Fitting a nanobody to an M4 peptidase domain

The surface we are looking at is a patch of helices and loops on a peptidase M4 C-terminal domain-containing protein from Actinomycetes. It offers aromatic and aliphatic side chains, exposed backbone groups and an arginine, and our binder, a nanobody, covers it with its three CDR loops and part of its framework. Every structure and outcome here is predicted by computer, not measured.

Here is the target: MHYSSGPLNHWFYLASEGSGAKTVNGVSSNSPTCNNKPVTGAGRDVAAKVWYATLTNELTSRSGYAEAREGAIRQAKAIYGKGSAQCTSVAAAFDGIAVPAGTQTCSN

And here is the starting nanobody: EVQLVESGGGLVQAGGSLRLFCAASGFTSSNYIVAWLRQAPGKRREWVALIDLEGGTYYADSVKDRFTISRDNAKNTVSLQMNSLKPEDTAIYFCARESQFFRLLWGQGTQVTVSS

Predicted complex (target, then binder):
């Protein structure tokens, strides 16, 4: 289940709180990923700041989620630095909702 | 398809107030992340306010303590209460949120003009 309830909502939760997938004898918790990989959250303030910087600086009315991912990684690097934990969480959250990677990574 | 419509704009004297609304037709009752942005003629777009899934609110420094973003789930609207308006708040105000169809939705915008 990847996009049935809004990909941005799911991304925001993953980037802020992380995945809730815990191995407790079949008990699934709060926030699964589509790729079955965990996401470490960076906090709601980080997720919000990256998102509004992306809206402001990167996106147009014609942008889709691939453009949002590219812009968000650029903005996370500009705000928190290349290789930062915050950028890693942003990128991993996009992986977790199955938005395809483009050219932007947290190291370039 | 979900459509966004902003309303509530108009002409107001400096120091006055306006309340903007962002309404979505076809909108489910689920909470969505919604942002308000603005753009004055000849200027870059700037972010104004954001409300997150859980009702957390975030504001640009230039509007903090003067503007309040809120959500009314019963009416499927998000509003922006703008108090103590200044001429530099003059802009077209847009709301933005996601679509379930891999698209970000932007409204047409509503004009706010603050005269001195």
């Amino acid at each position: 289940m990847h996009y049935s309830s809004g990909p941005l909502n799911h991304w925001f939760y993953l980037a802020s709180e992380g995945s809730g997938a815990k191995t407790v004898n079949g008990v699934s918790s709060n926030s699964p990923t589509c790729n079955n990989k965990p996401v470490t959250g960076a906090g709601r303030d980080v997720a919000a700041k990256v998102w509004y910087a992306t809206l402001t600086n990167e996106l147009t009315s014609r942008s889709g989620y691939a453009e949002a991912r590219e812009g968000a990684i650029r903005q996370a690097k500009a705000i928190y630095g290349k290789g930062s934990a915050q950028c890693t969480s942003v990128a991993a959250a996009f992986d977790g909702i199955a938005v395809p990677a483009g050219t932007q990574t947290c190291s370039n | 398809e979900v459509q966004l419509v902003e309303s509530g704009g108009g002409l107001v004297q400096a120091g006055g107030s306006l309340r903007l609304f962002c309404a979505a037709s076809g909108f489910t009752s689920s909470n969505y992340i919604v942002a308000w942005l603005r753009q004055a003629p000849g200027k870059r777009r700037e972010w104004v306010a954001l409300i997150d899934l859980e009702g957390g609110t975030y504001y640009a420094d230039s509007v903090k303590d003067r503007f309040t973003i809120s959500r009314d789930n019963a009416k499927n609207t998000v509003s922006l209460q703008m108090n103590s308006l200044k001429p530099e708040d003059t802009a077209i105000y847009f709301c933005a949120r996601e679509s379930q169809f891999f698209r970000l939705l932007w409204g047409q915008g509503t004009q706010v003009t603050v005269s001195s």

Numbering runs sequentially along each chain, with no antibody scheme. Each round changes the working design, meaning the best nanobody so far, and is judged against it.

We begin with E to D at position 54, in CDR2, where the glutamate only grazes target R44. Relative to the starting design, this makes a better predicted binder, and we carry it forward. The aspartate rests against R44 and forms a salt bridge. The charge is the same, so the shorter side chain probably just places it better.

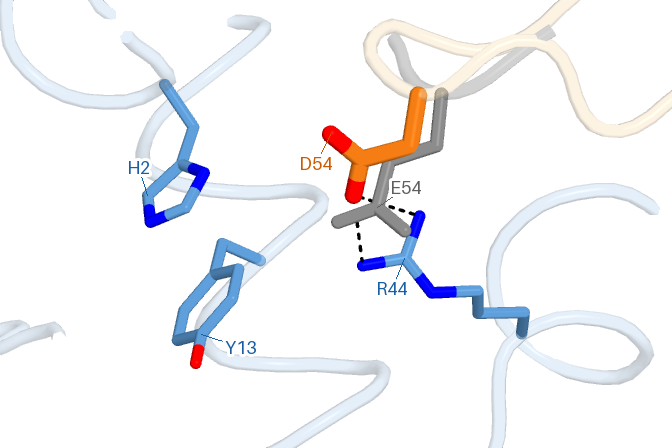
E to D at position 54 near target H2, Y13 and R44, with the old side chain gray, the new one orange and target residues blue. The close-ups each come from a single predicted structure, whose polar contacts are dashed; the text counts only contacts that most of the models share.

Round two is R to A at position 103, a CDR3 residue that brushes target Y65. According to the model, binding is essentially unaffected, and we keep the arginine. Alanine brushes Y65 too, though binder R45 loses a hydrogen bond to the backbone of target T56. In this setting, the long side chain seems to add little.

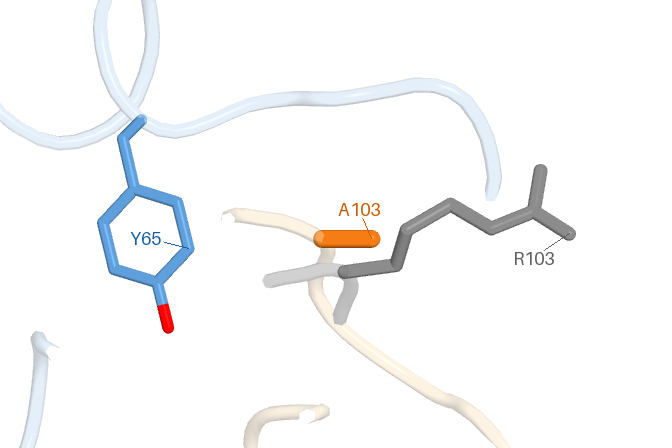
R to A at position 103, beside target Y65.

Round three pairs E to L at position 98 with F to T at position 102, both in CDR3. The glutamate lies against target G6, P7 and L8, and hydrogen bonds to Y65 and the backbone of L8 and N9. The phenylalanine touches target P7 and Y65. Honestly, the prediction looks like a big step backward. The model cannot place the binder reliably. Leucine cannot make those hydrogen bonds and threonine covers less surface than a ring, so either could be responsible.

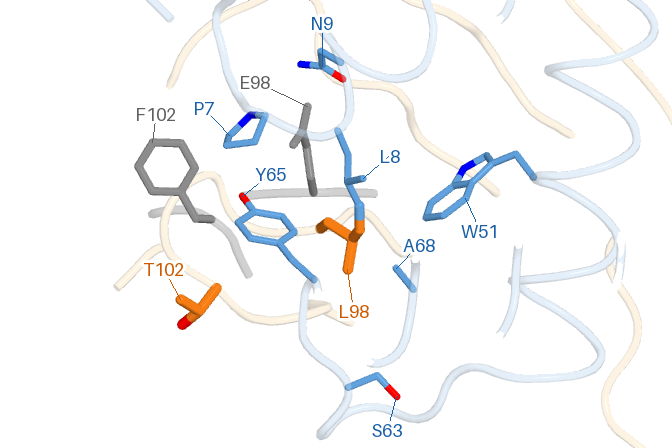
E to L at position 98 and F to T at position 102, with target P7, L8, N9 and Y65.

Round four makes L to P at position 53, G to D at position 55, E to N at position 98 and F to R at position 102. The leucine touches target N9 and F12, the glycine has no steady partner, and the CDR3 pair sits as before. The short version: likely much worse binding. Again no convincing complex emerges. Asparagine is shorter than glutamate and uncharged, so it may miss the hydrogen bonds, but we cannot separate the changes.

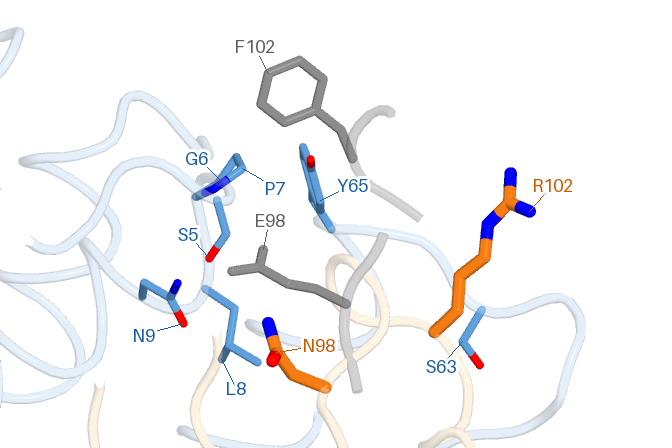
E to N at position 98 and F to R at position 102, with target G6, P7, L8, N9 and Y65.

Round five takes I to M at position 33, L to P at position 53, G to Y at position 56 and F to R at position 102. The CDR1 isoleucine touches target L8 and F12, and its backbone bonds to N9. The glycine has no stable contact, while the leucine and phenylalanine are as just described.

Together these help predicted binding, and all four enter the working design. Methionine keeps target N9 and F12 and trades L8 for W51, proline retains N9 and F12, tyrosine lies against R44, and arginine keeps Y65. Binder L50 also gains target A48 and W51. Fuller packing may explain the gain, though no single change earns the credit. Since the proline and arginine are tolerated here, suspicion for round four shifts toward positions 55 and 98.

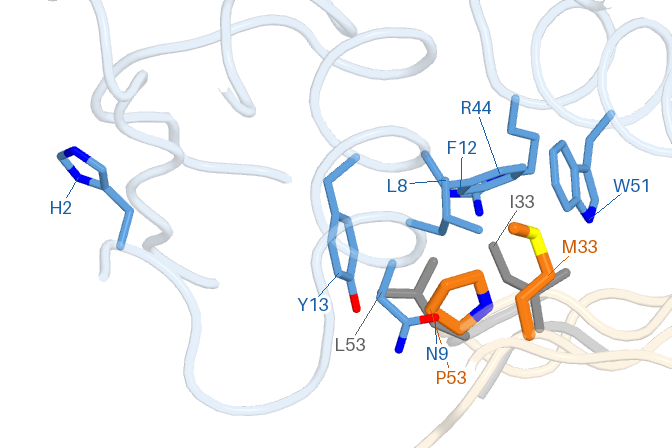
I to M at position 33 and L to P at position 53, with target L8, N9, F12 and W51.

Round six returns to R to A at position 103, where the arginine still only skims target Y65. This variant is one to drop, with far weaker predicted binding. The nanobody shifts, leaving alanine faintly touching target L55, L59 and T60. Binder M33 loses target N9 and W51, and binder R45 loses its bond to the target L55 backbone. The same change was neutral earlier, so the arginine's value apparently depends on the surrounding sequence, in a way its own contacts don't explain.

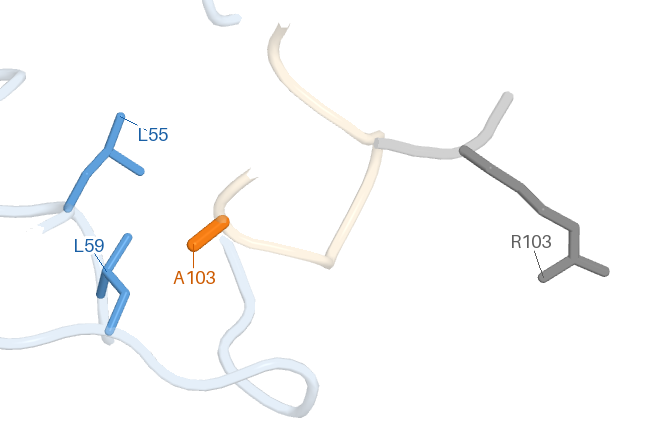
R to A at position 103 near target L55 and L59, with the old binder laid onto the new pose.

Round seven combines Y to F at position 58, which rests on target R44 and A48, with E to F at position 98, the glutamate bonded to target L8, N9 and Y65. Against the working design, this makes a poorer predicted binder, so we leave it. Position 58 keeps its partners. The ring at 98 meets target L8, W51, G64 and Y65, but the hydrogen bonds vanish, the binder moves, and its W106 leaves target L55 and L59. Greasy contact seems a poor substitute for the glutamate's bonds, although the missing hydroxyl at 58 could contribute.

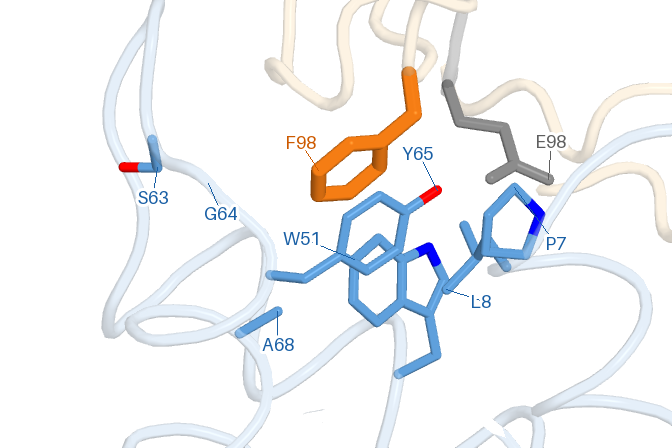
E to F at position 98, among target L8, W51, G64 and Y65.

Round eight is Y to F at position 32, in CDR1, against target S5. According to the model, binding stays about the same, so tyrosine remains. Phenylalanine touches S5 and also G6, suggesting that the hydroxyl matters little here.

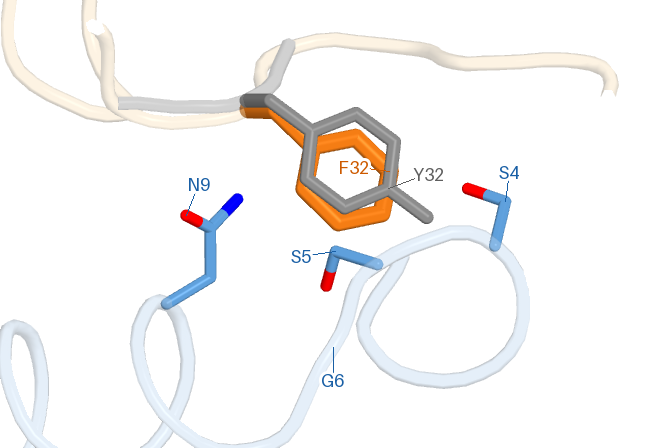
Y to F at position 32, beside target S5 and G6.

Round nine is L to W at position 104, in CDR3, where leucine nestles against target W51, L59 and S63. Frankly, this mutant looks like a large step backward in the model, and we discard it. Tryptophan keeps those neighbors and adds L8, but binder M33 and E98 both lose hydrogen bonds to target N9. The bulky ring probably pushes the nearby polar contacts out of line.

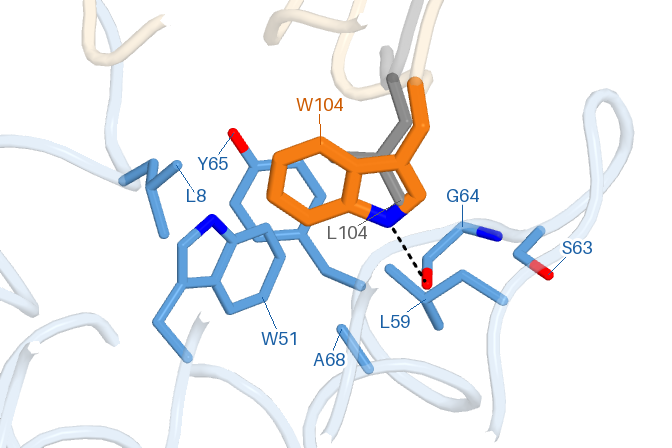
L to W at position 104, among target L8, W51, L59 and S63.

Round ten alters CDR2, with D to H at position 52, P to A at position 53, Y to I at position 56 and Y to F at position 58. The aspartate touches target F12 and forms a salt bridge with R44, the proline meets N9 and F12, and both tyrosines lean on R44, with 58 also on A48. In short, binding is predicted to be much worse, and none of these stays. Histidine bonds to the target N9 backbone, alanine loses F12, and positions 56 and 58 still reach R44. But the salt bridges from binder positions 52 and 54 are both gone, which is a plausible cause.

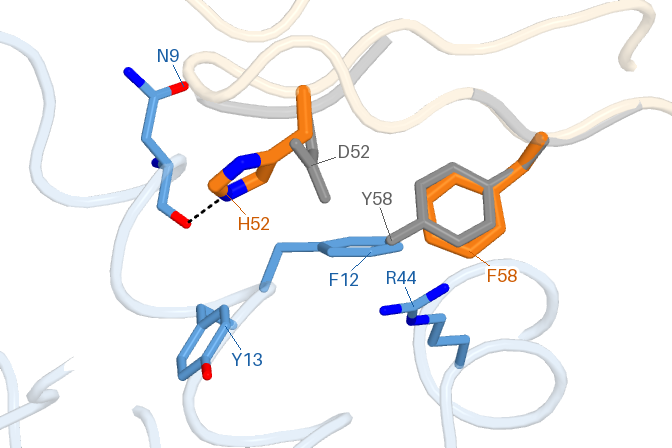
Y to F at position 58 and D to H at position 52 near target N9, F12 and R44, with the old binder laid onto the new pose.

Round eleven is L to I at position 50, a CDR2 residue sitting on target A48 and W51. The change badly hurts predicted binding, so leucine stays. Isoleucine contacts target Y52 instead. It is just as hydrophobic but branches closer to the backbone, so shape is the likely problem.

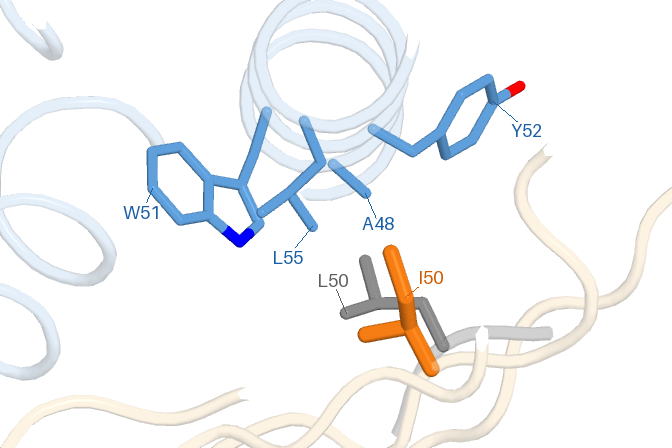
L to I at position 50, with target A48, W51 and Y52.

Round twelve makes Y to N at position 56 and Y to N at position 58. Both rings lie against target R44, and the latter also covers A48. This variant gets dropped, as it is predicted to bind far worse. No dependable pose is found. Small polar amides presumably cannot replace the broad faces that tyrosines offer an arginine.

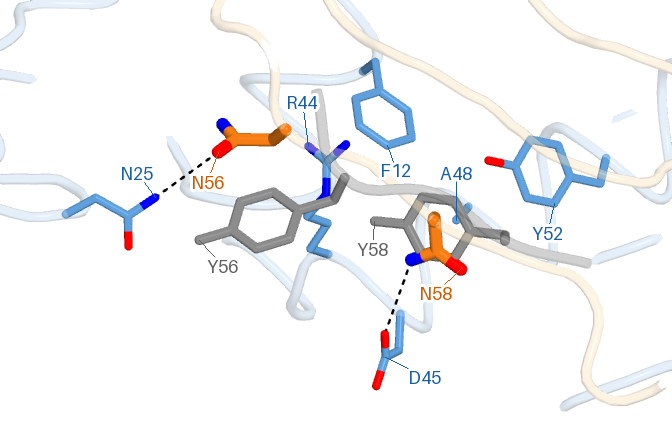
Y to N at positions 56 and 58, with target R44, D45 and A48.

Round thirteen brings L to I at position 50, D to F at position 54, A to R at position 96 and L to K at position 104. Leucine 50 sits on target A48 and W51, and the aspartate pairs with R44, though near the like-charged E17. The alanine grazes target L55, and leucine 104 meets W51, L59 and S63. Compared with the working design, this is a far poorer predicted binder, and we move on without it. The model settles on no clear arrangement. The isoleucine was already costly alone, and removing a salt bridge while putting positive charges by hydrophobic surface probably adds to the damage.

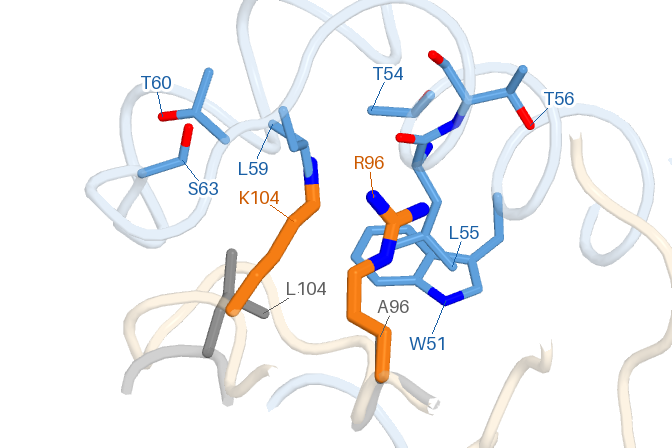
L to K at position 104 and A to R at position 96 near target W51, L55 and L59, with the variant laid onto the earlier design's pose.

Round fourteen pairs S to G at position 30, which touches target S5, with R to Y at position 102, which touches target Y65. According to the model, binding increases, and both join the working design. Glycine hardly meets S5, and binder L50 slips off target W51. But tyrosine lies against target P7, Y65 and V99 and hydrogen bonds to the I97 backbone. A ring with a polar tip seems well suited here, though the glycine may share the credit.

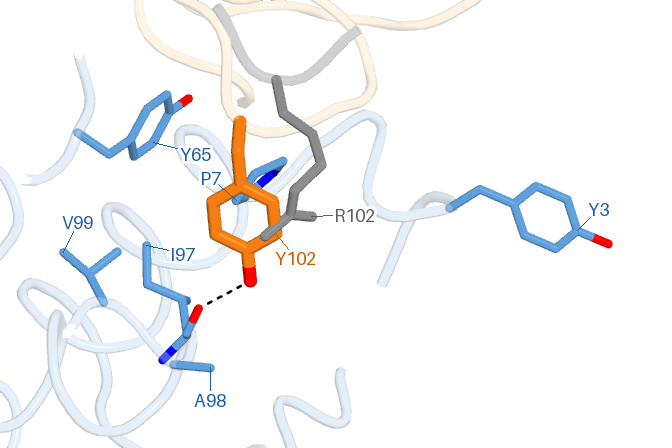
R to Y at position 102, among target P7, Y65, I97 and V99.

Round fifteen makes L to Y at position 50, D to G at position 52, A to K at position 96 and L to F at position 104. In that order, the old residues touch target A48, then F12 and R44, then L55 lightly, then W51 and Y65. Honestly, the modelled result looks like a major step backward, and we set it aside. Tyrosine adds target F12, lysine rests on L55, and phenylalanine spreads across L8, W51, L59, Y65 and their neighbors. Yet glycine gives up the salt bridge, and binder R45 and W106 lose their hold on target L55. Added bulk may again be displacing useful contacts.

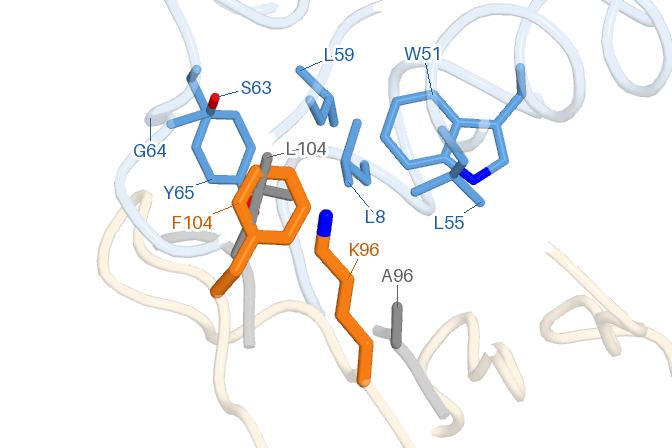
L to F at position 104 and A to K at position 96, with target W51, L55, L59 and Y65.

Round sixteen takes S to G at position 29, G to I at position 30, M to G at position 33 and D to E at position 52. The serine has no regular partner, and the glycine skims target S5. The methionine touches target L8, F12 and W51 and bonds through its backbone to N9, while the aspartate meets F12 and R44. The short version: likely far worse binding, so nothing carries over. No trustworthy complex forms. Removing methionine's side chain could leave a hydrophobic gap, and glutamate may be too long, but neither is tested alone.

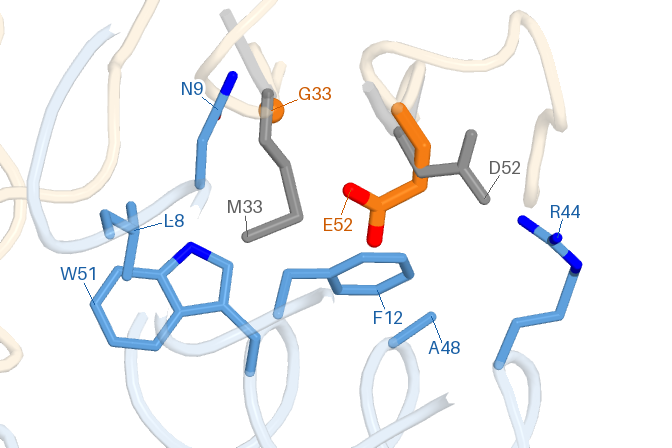
M to G at position 33 and D to E at position 52 near target L8, F12, R44 and W51, with the variant laid onto the earlier design's pose.

The best design overall is therefore the one from round fourteen, carrying G30, M33, P53, D54, Y56 and Y102. It is predicted to bind far better than the start, with a confidently modelled interface.

Here is its sequence: EVQLVESGGGLVQAGGSLRLFCAASGFTSGNYMVAWLRQAPGKRREWVALIDPDGYTYYADSVKDRFTISRDNAKNTVSLQMNSLKPEDTAIYFCARESQFYRLLWGQGTQVTVSS

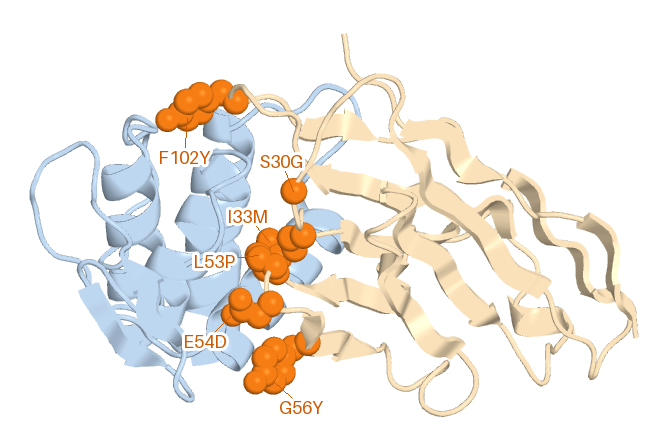
The whole final complex, with the target pale blue, the binder pale orange and side chains that differ from the start as orange spheres.

So what does this target want? Around its R44, the predictions favor short acids at binder positions 52 and 54 and tyrosines at 56 and 58. For the target backbone from G6 to N9 and the Y65 side chain, they favor glutamate at 98, since every variant replacing it fares worse, though always alongside other changes. Tyrosine at 102 supplies both a ring for target P7, Y65 and V99 and a hydrogen bond to I97.

On the hydrophobic surface, they favor a close fit: methionine at 33 against target L8, F12 and W51, and leucines at 50 and 104. Framework residues L37, R45, W47 and W106, never varied here, cover target Y52, L55 and the loop from L59 to S61. The predictions argue against large rings at 104, isoleucine at 50, losing the salt bridges and, more tentatively, positive charge at 96. They also favor keeping arginine at 103, where a faint contact proves a poor guide to what can be removed.